Side-chain changes in a nanobody against a RelE/ParE family toxin

The target was a type II toxin-antitoxin system RelE/ParE family toxin from unclassified Candidatus Altiarchaeales, possibly a single domain of the protein.

Target sequence: MFTIIPGPGAKKFLKNLNKKIRERILNKIRGLSENPRPIGSIKVVGEKDTYRIRIGDYRVLYEIYYDREIILVAKIDRRDRIYG

Starting nanobody, numbered sequentially along the chain: QVQLQESGGGLVQAGGSLRLSCAASGNIFKDSTLGWYRQAPGKERELVASIMDFGFTAYADSVKGRFTISRDNAKNTVYLQMNSLKPEDTAVYYCAAVRYSSSGRRRSPPGFTEYWGQGTQVTVSS

Predicted starting complex, target first:
Amino acid sequence: MFTIIPGPGAKKFLKNLNKKIRERILNKIRGLSENPRPIGSIKVVGEKDTYRIRIGDYRVLYEIYYDREIILVAKIDRRDRIYG
Amino acid sequence: QVQLQESGGGLVQAGGSLRLSCAASGNIFKDSTLGWYRQAPGKERELVASIMDFGFTAYADSVKGRFTISRDNAKNTVYLQMNSLKPEDTAVYYCAAVRYSSSGRRRSPPGFTEYWGQGTQVTVSS
Repeated sequence: MFTIIPGPGAKKFLKNLNKKIRERILNKIRGLSENPRPIGSIKVVGEKDTYRIRIGDYRVLYEIYYDREIILVAKIDRRDRIYG
Repeated sequence: QVQLQESGGGLVQAGGSLRLSCAASGNIFKDSTLGWYRQAPGKERELVASIMDFGFTAYADSVKGRFTISRDNAKNTVYLQMNSLKPEDTAVYYCAAVRYSSSGRRRSPPGFTEYWGQGTQVTVSS
């Protein structure tokens, strides 16, 4: 079971979310503790043990440290229609 | 100086409850993910429950629905409420804090600093 650590940007993003949306995102992230590479997780090309998952309109970038049994949640963002 | 100190362990009958406490120094408690780990005889240490500084929790499947982790930021204390205890829960329980240290560069590995308590014995008799 992996210990989940939020990076500073991910922590700030989560703290600024509506409580219901935050809990939905956190519930999916919680699953990474038991299964760090769930179905739908996509490996980021060119980055060591770095993956992303989609949760509704949001994307979570995370890094797996197998030797420490740590998952760093590096970034969370919202898919913005303006950002093309 | 003691940075993490556990209390609340002991002997309890199966089906019983215990509450573990872990007092942390404020500089360790802040910005850390806190967790309870356990190590049973002949087994590797395993994460039982974790809680982030903003309240996010995660649990091992073996304890879900029976154990609750919580934190009191005013007292720099993390708790593990253990209900419906089973003999399989017998272990030394450790409080730990893991904090992220930025590297300043994305490709550099992040620094993780780990602080560990001394452990407290929990024994569940049948």

All structures were computed, and every statement about binding is a prediction drawn from those models rather than a measurement.

The mutation V98I, in CDR3 of the nanobody, ranked higher than the starting design. Valine had rested against I5 on a strand of the target, and isoleucine kept that contact. With no new partner to account for the gain, the extra methylene group probably filled the same hydrophobic space more completely. This variant became the template for further mutation.

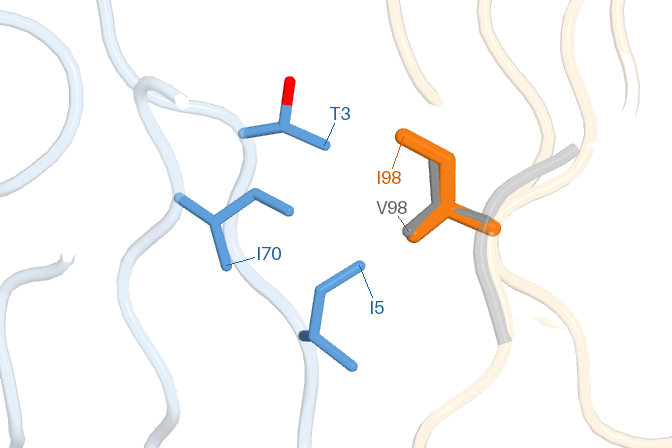
V98I is shown near target T3, I5 and I70, with the old side chain in gray, the new one in orange and the target residues in blue. These views use one predicted model apiece and draw its polar contacts as dashes; the description keeps to bonds found in a majority of the models.

T33Y/A58F, in CDR1 and CDR2, caused a large decrease in predicted affinity. Threonine had touched target I5, whereas tyrosine spread across T3, I4 and I5. Alanine had only grazed target R30, whereas phenylalanine met M1, R30 and S33. Nanobody D53 gained a salt bridge to target K15, but nanobody L47 and M52 lost their contacts with target M1 and I4, respectively. The rings may have crowded out existing packing, although neither could be blamed individually. The template was retained.

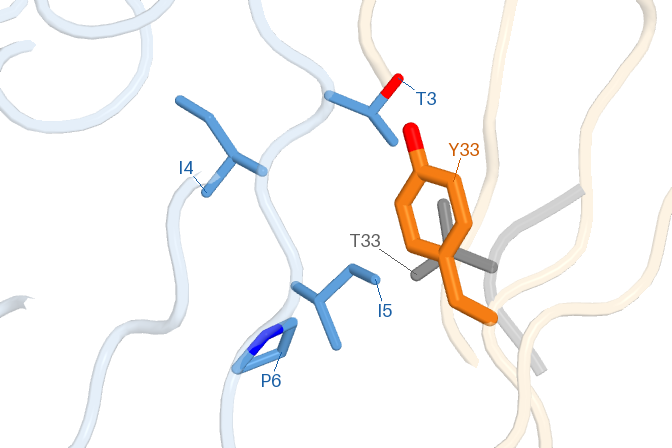
T33Y is shown beside target T3, I4, I5 and P6.

With T57A in CDR2, the ranking was essentially unchanged. This position hydrogen-bonded to target R30 through its backbone, which alanine could do as well as threonine. The side chain appeared to contribute little, and the mutation was not adopted.

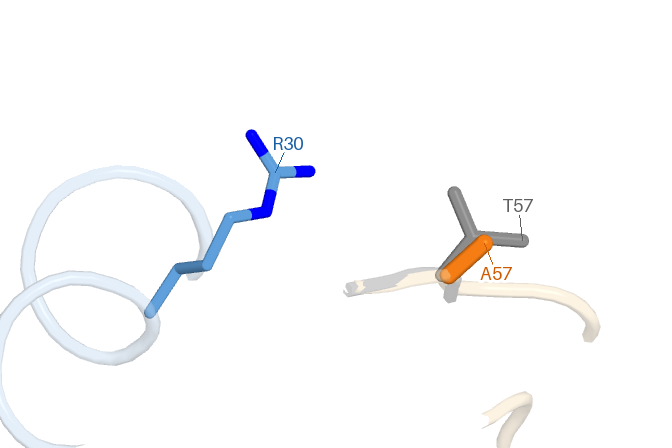
T57A is shown with target R30.

The CDR1 variant D31E/T33P ranked lower than the template. Aspartate had formed a salt bridge with target K11, but the longer glutamate hardly reached that lysine despite carrying the same charge. Proline preserved the contact with target I5, and nanobody F54 picked up target L14. The lost ion pair or proline's restriction of the backbone could have been responsible, and both mutations were discarded.

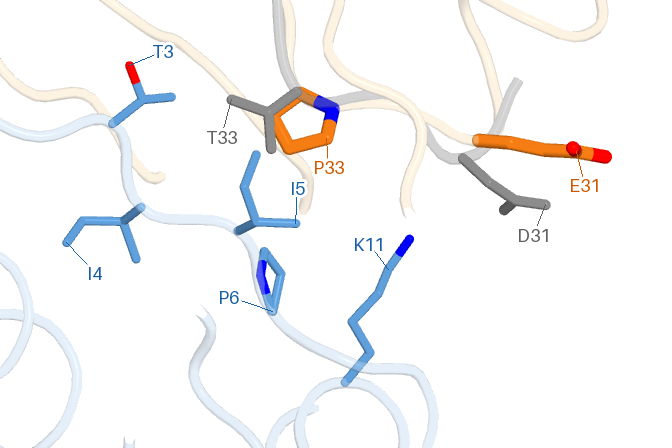
D31E and T33P are shown with target T3, I4, I5, P6 and K11.

Predicted affinity increased with P110S/F112L in CDR3. Proline had lain against target Y65, while serine made no lasting contact. Leucine kept phenylalanine's contacts with target Y65, R68 and I70 but gave up I5 and L72. Elsewhere, nanobody R107 formed salt bridges with target E47 and E63, nanobody F54 gained target P6, and nanobody Y100 lost target P8. The mutated residues thus touched less of the target, so the benefit may have come from a loop free to settle differently. Both mutations entered the template.

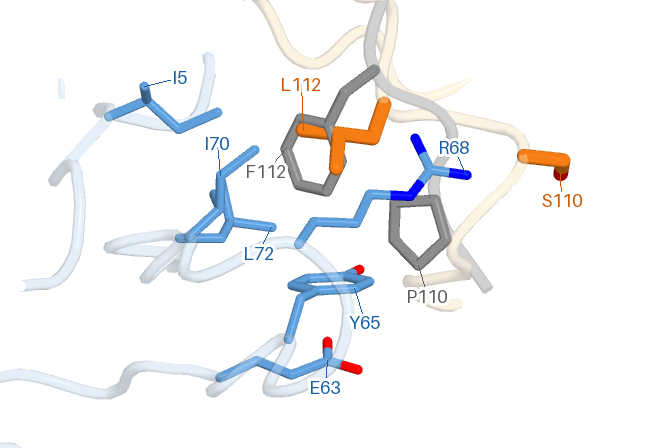
P110S and F112L are shown with target I5, E63, Y65, R68, I70 and L72.

L112I left predicted affinity about where it was. Isoleucine retained leucine's contacts with target Y65, R68 and I70, reached I5 and added a backbone hydrogen bond to R68, while nanobody Y100 regained target P8. These additions brought no clear advantage, suggesting that the patch accepted either aliphatic shape. Leucine stayed.

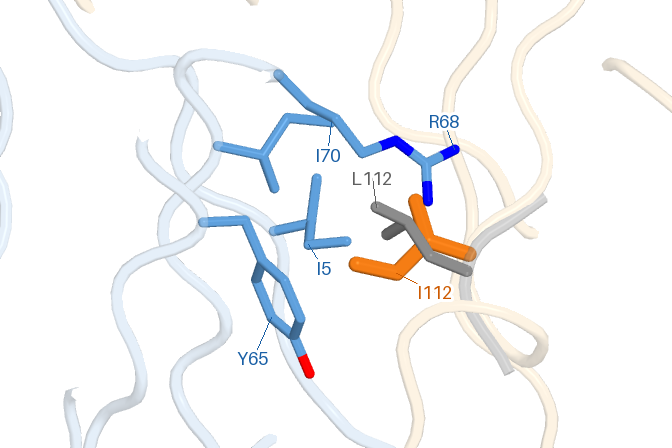
L112I is shown with target I5, Y65, R68 and I70.

F56A, in CDR2, lowered the ranking. The phenylalanine ring had covered L26 and R30 on a target helix, and alanine reached only L26. A hydrogen bond from nanobody T33 to the target I4 backbone and a contact between nanobody F54 and target L14 did not compensate. An aromatic face can lie along an arginine side chain, and losing that surface was the likely cost. The template kept F56.

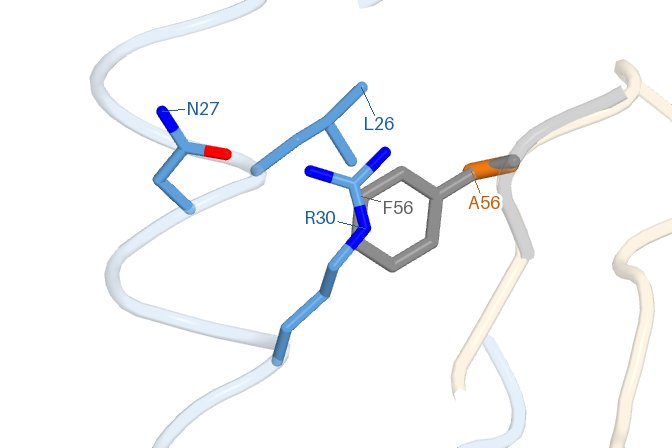
F56A is shown with target L26, N27 and R30.

Predicted affinity also decreased with D53W in CDR2. Aspartate had both packed against target K11 and paired with its charge. Tryptophan touched target P6, K11 and K15 but could form no salt bridge, and the neighboring nanobody F54 lost P6 and K11. Although nanobody T33 hydrogen-bonded to the target I4 backbone, a small acid evidently suited this lysine-rich spot better than a bulky ring. D53 was retained.

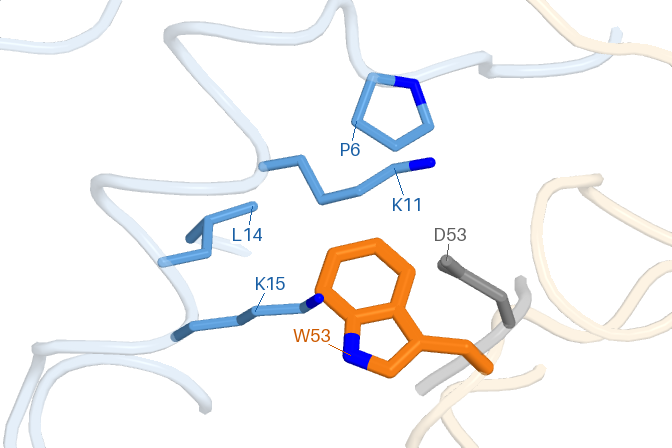
D53W is shown with target P6, K11, L14 and K15.

The reversion L112F ranked about level with the template. Phenylalanine added target I5 to leucine's contacts with Y65, R68 and I70. Nanobody I98 gained target T3 and nanobody Y100 gained target G7 and P8, while nanobody R107 lost its salt bridges to target E47 and E63 and its contact with A74. Because this variant still carried S110, it pointed to P110S as the likelier source of the earlier gain. It also suggested that the R107 ion pairs could be traded for packing. The template kept L112.

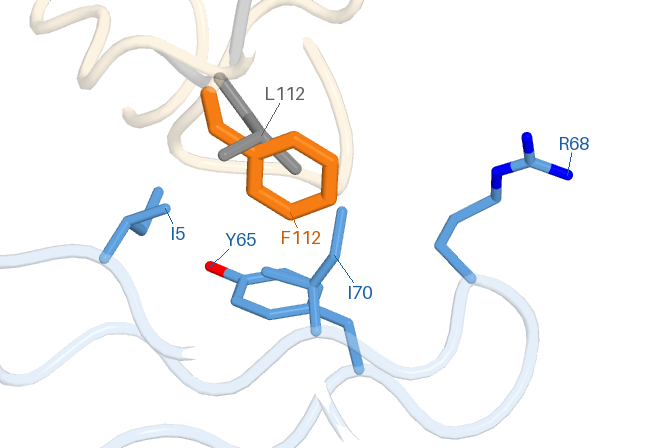
L112F is shown with target I5, Y65, R68 and I70.

A58N, in CDR2, increased predicted affinity. Alanine had offered only a contact with target R30. Asparagine preserved it and added a hydrogen bond to S33 on the same target helix. A compact amide able to reach the serine was a plausible explanation for the gain, and N58 was carried forward in the template.

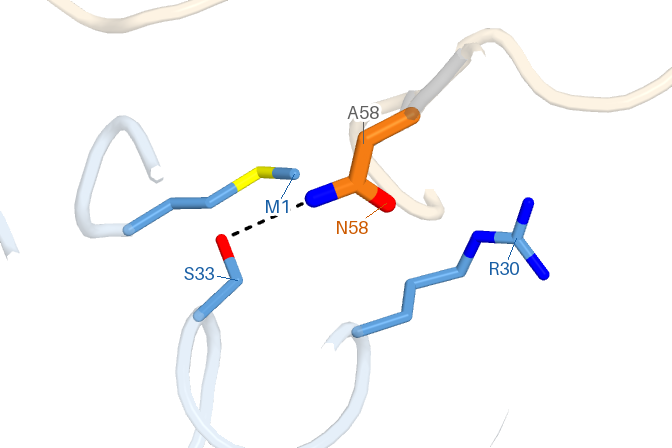
A58N is shown with target M1, R30 and S33.

The CDR3 mutation Y100I made no appreciable difference to the ranking. Tyrosine had leaned on target L72, and isoleucine touched G7 and P8 as well. Nonpolar contact seemed sufficient here, with no evident need for the ring or its hydroxyl group. The template remained as it was.

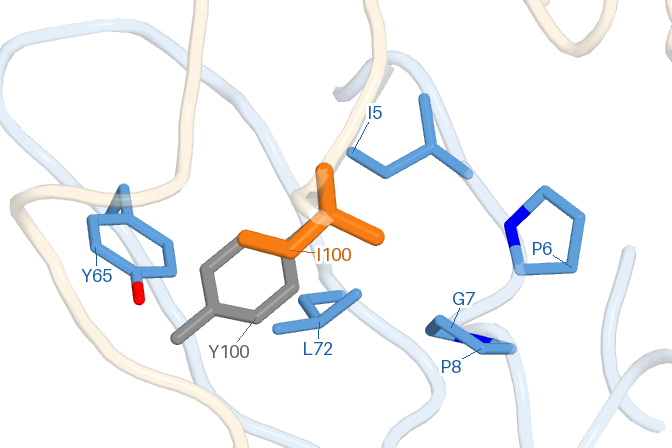
Y100I is shown with target I5, P6, G7, P8, Y65 and L72.

Predicted affinity held steady with P109D in CDR3. Proline had rested on target Y65, whereas aspartate found no stable partner, and nanobody R107 lost its salt bridge to target E47. Neither interaction appeared essential to the modeled complex. The mutation was set aside.

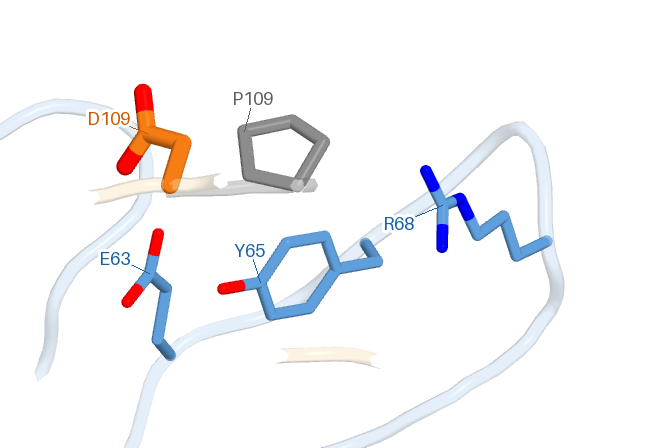
P109D is shown with target E63, Y65 and R68.

M52I/N58K, both in CDR2, ranked far lower than the template. Methionine had spanned target I4 and P6, but the branched isoleucine reached only P6. Lysine exchanged asparagine's hydrogen bond to target S33 for a salt bridge with E34, and lay against M1, R30, S33 and E34. Nanobody D53 stopped packing against target K11, while nanobody F54 gained target L14 and K15 and nanobody T33 bonded to the target I4 backbone. The changes suggested a shift in how CDR2 sat, for which either mutation might have been responsible. The new ion pair did not rescue the variant, and it was dropped.

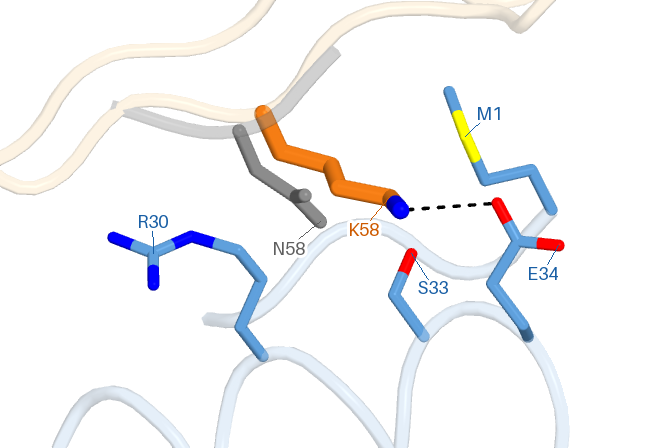
N58K is shown with target M1, R30, S33 and E34.

S102G/P109L, in CDR3, neither raised nor lowered predicted affinity appreciably. Serine had only brushed target P8, and glycine made no persistent contact. Leucine took over proline's place against target Y65, while nanobody L112 lost its contact with target R68. Both mutated positions appeared peripheral, and neither mutation was kept.

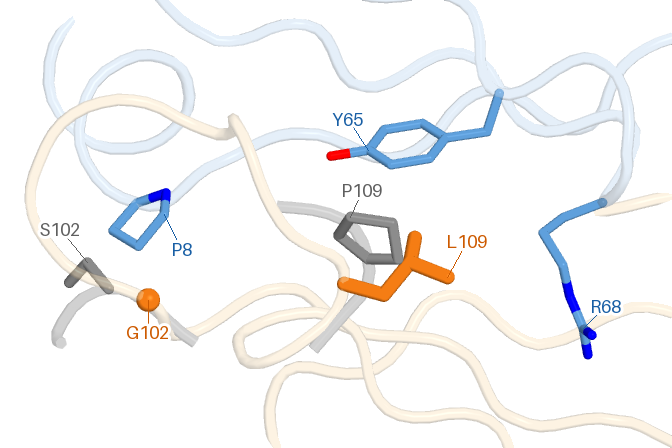
S102G and P109L are shown with target P8, Y65 and R68.

S108A, also in CDR3, ranked much the same as the template. Serine and alanine each made only glancing contact with target Y65, so removing the hydroxyl group apparently cost the interface nothing. S108 remained.

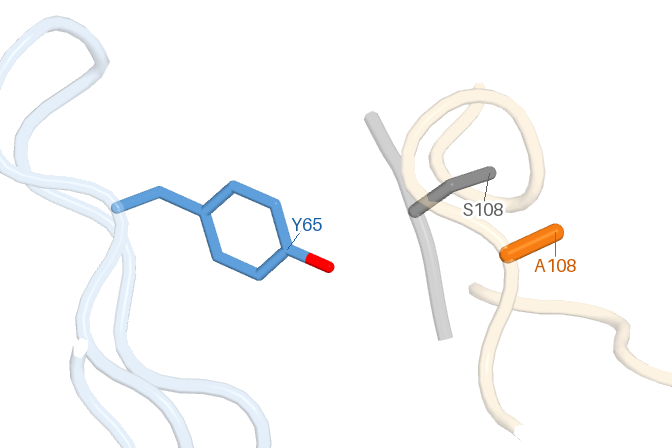
S108A is shown with target Y65.

For R106N in CDR3, predicted affinity was effectively unaltered. Arginine had formed a salt bridge with E47 in a target loop, and the shorter, neutral asparagine had no steady contact. Ion pairs at the edge of an interface compete with water and often contribute little, which may have applied here. The template kept R106.

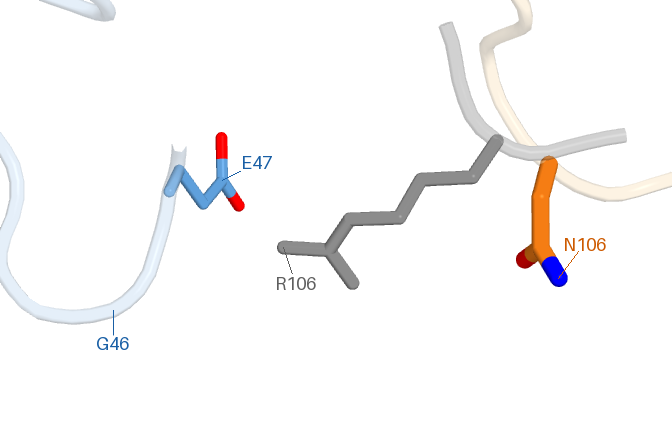
R106N is shown with target G46 and E47.

T57S in CDR2 produced no real change in rank. Serine preserved the backbone hydrogen bond to target R30, as alanine had, supporting the view that the main chain mattered most at this position. Threonine was retained.

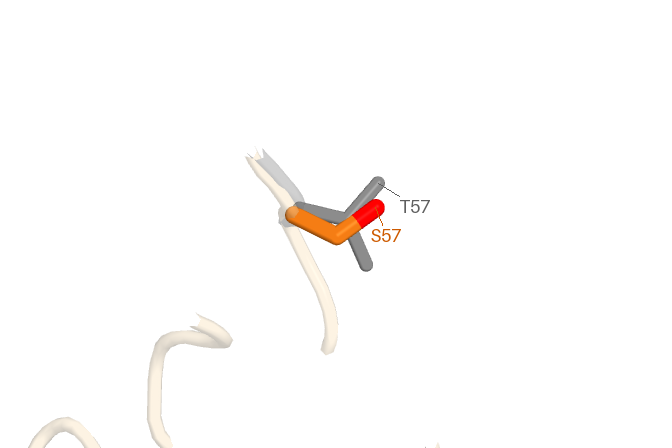
T57S is shown with no target residue close enough to be drawn.

The best design overall was the template carrying A58N/V98I/P110S/F112L. It ranked far higher than the starting nanobody, and its interface was predicted with confidence.

Final sequence: QVQLQESGGGLVQAGGSLRLSCAASGNIFKDSTLGWYRQAPGKERELVASIMDFGFTNYADSVKGRFTISRDNAKNTVYLQMNSLKPEDTAVYYCAAIRYSSSGRRRSPSGLTEYWGQGTQVTVSS

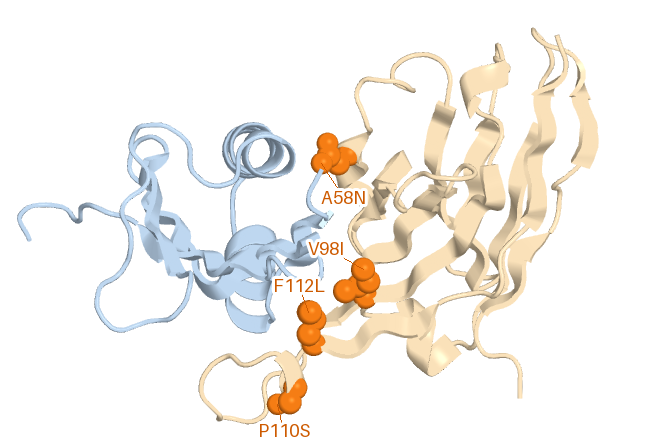
The whole final complex is shown with the target in pale blue, the nanobody in pale orange and the side chains that differ from the start as orange spheres.

The predictions favored a binder that covered the target's hydrophobic strand residues and matched the adjacent helices closely. In CDR2, they favored a small acid at position 53 for target K11, an aromatic ring at 56 across target L26 and R30, and a compact amide at 58 for target S33. Position 57 needed only its backbone among the small residues tried. Nanobody M52 against target I4 and P6, F54 against K11 and L26, and T33 against I5 also lined the final interface, as did framework Y37 and L47 around target M1 and T3, though none was tested alone.

In CDR3, the predictions favored isoleucine over valine at 98 against target I5 and, less directly, serine over proline at 110. Position 112 accepted leucine, isoleucine or phenylalanine against target Y65, R68 and I70, and position 100 accepted tyrosine or isoleucine against L72. Positions 102, 106, 108 and 109 tolerated the changes tried, and the salt bridges to target E47 appeared dispensable.

The changes to avoid, by these predictions, were shrinking nanobody F56 to alanine, replacing D53 with a bulky ring, and the pairs T33Y/A58F, D31E/T33P and M52I/N58K. Added contacts were a poor guide by themselves, since the larger side chains in several lower-ranked variants touched more of the target while their neighbors lost packing.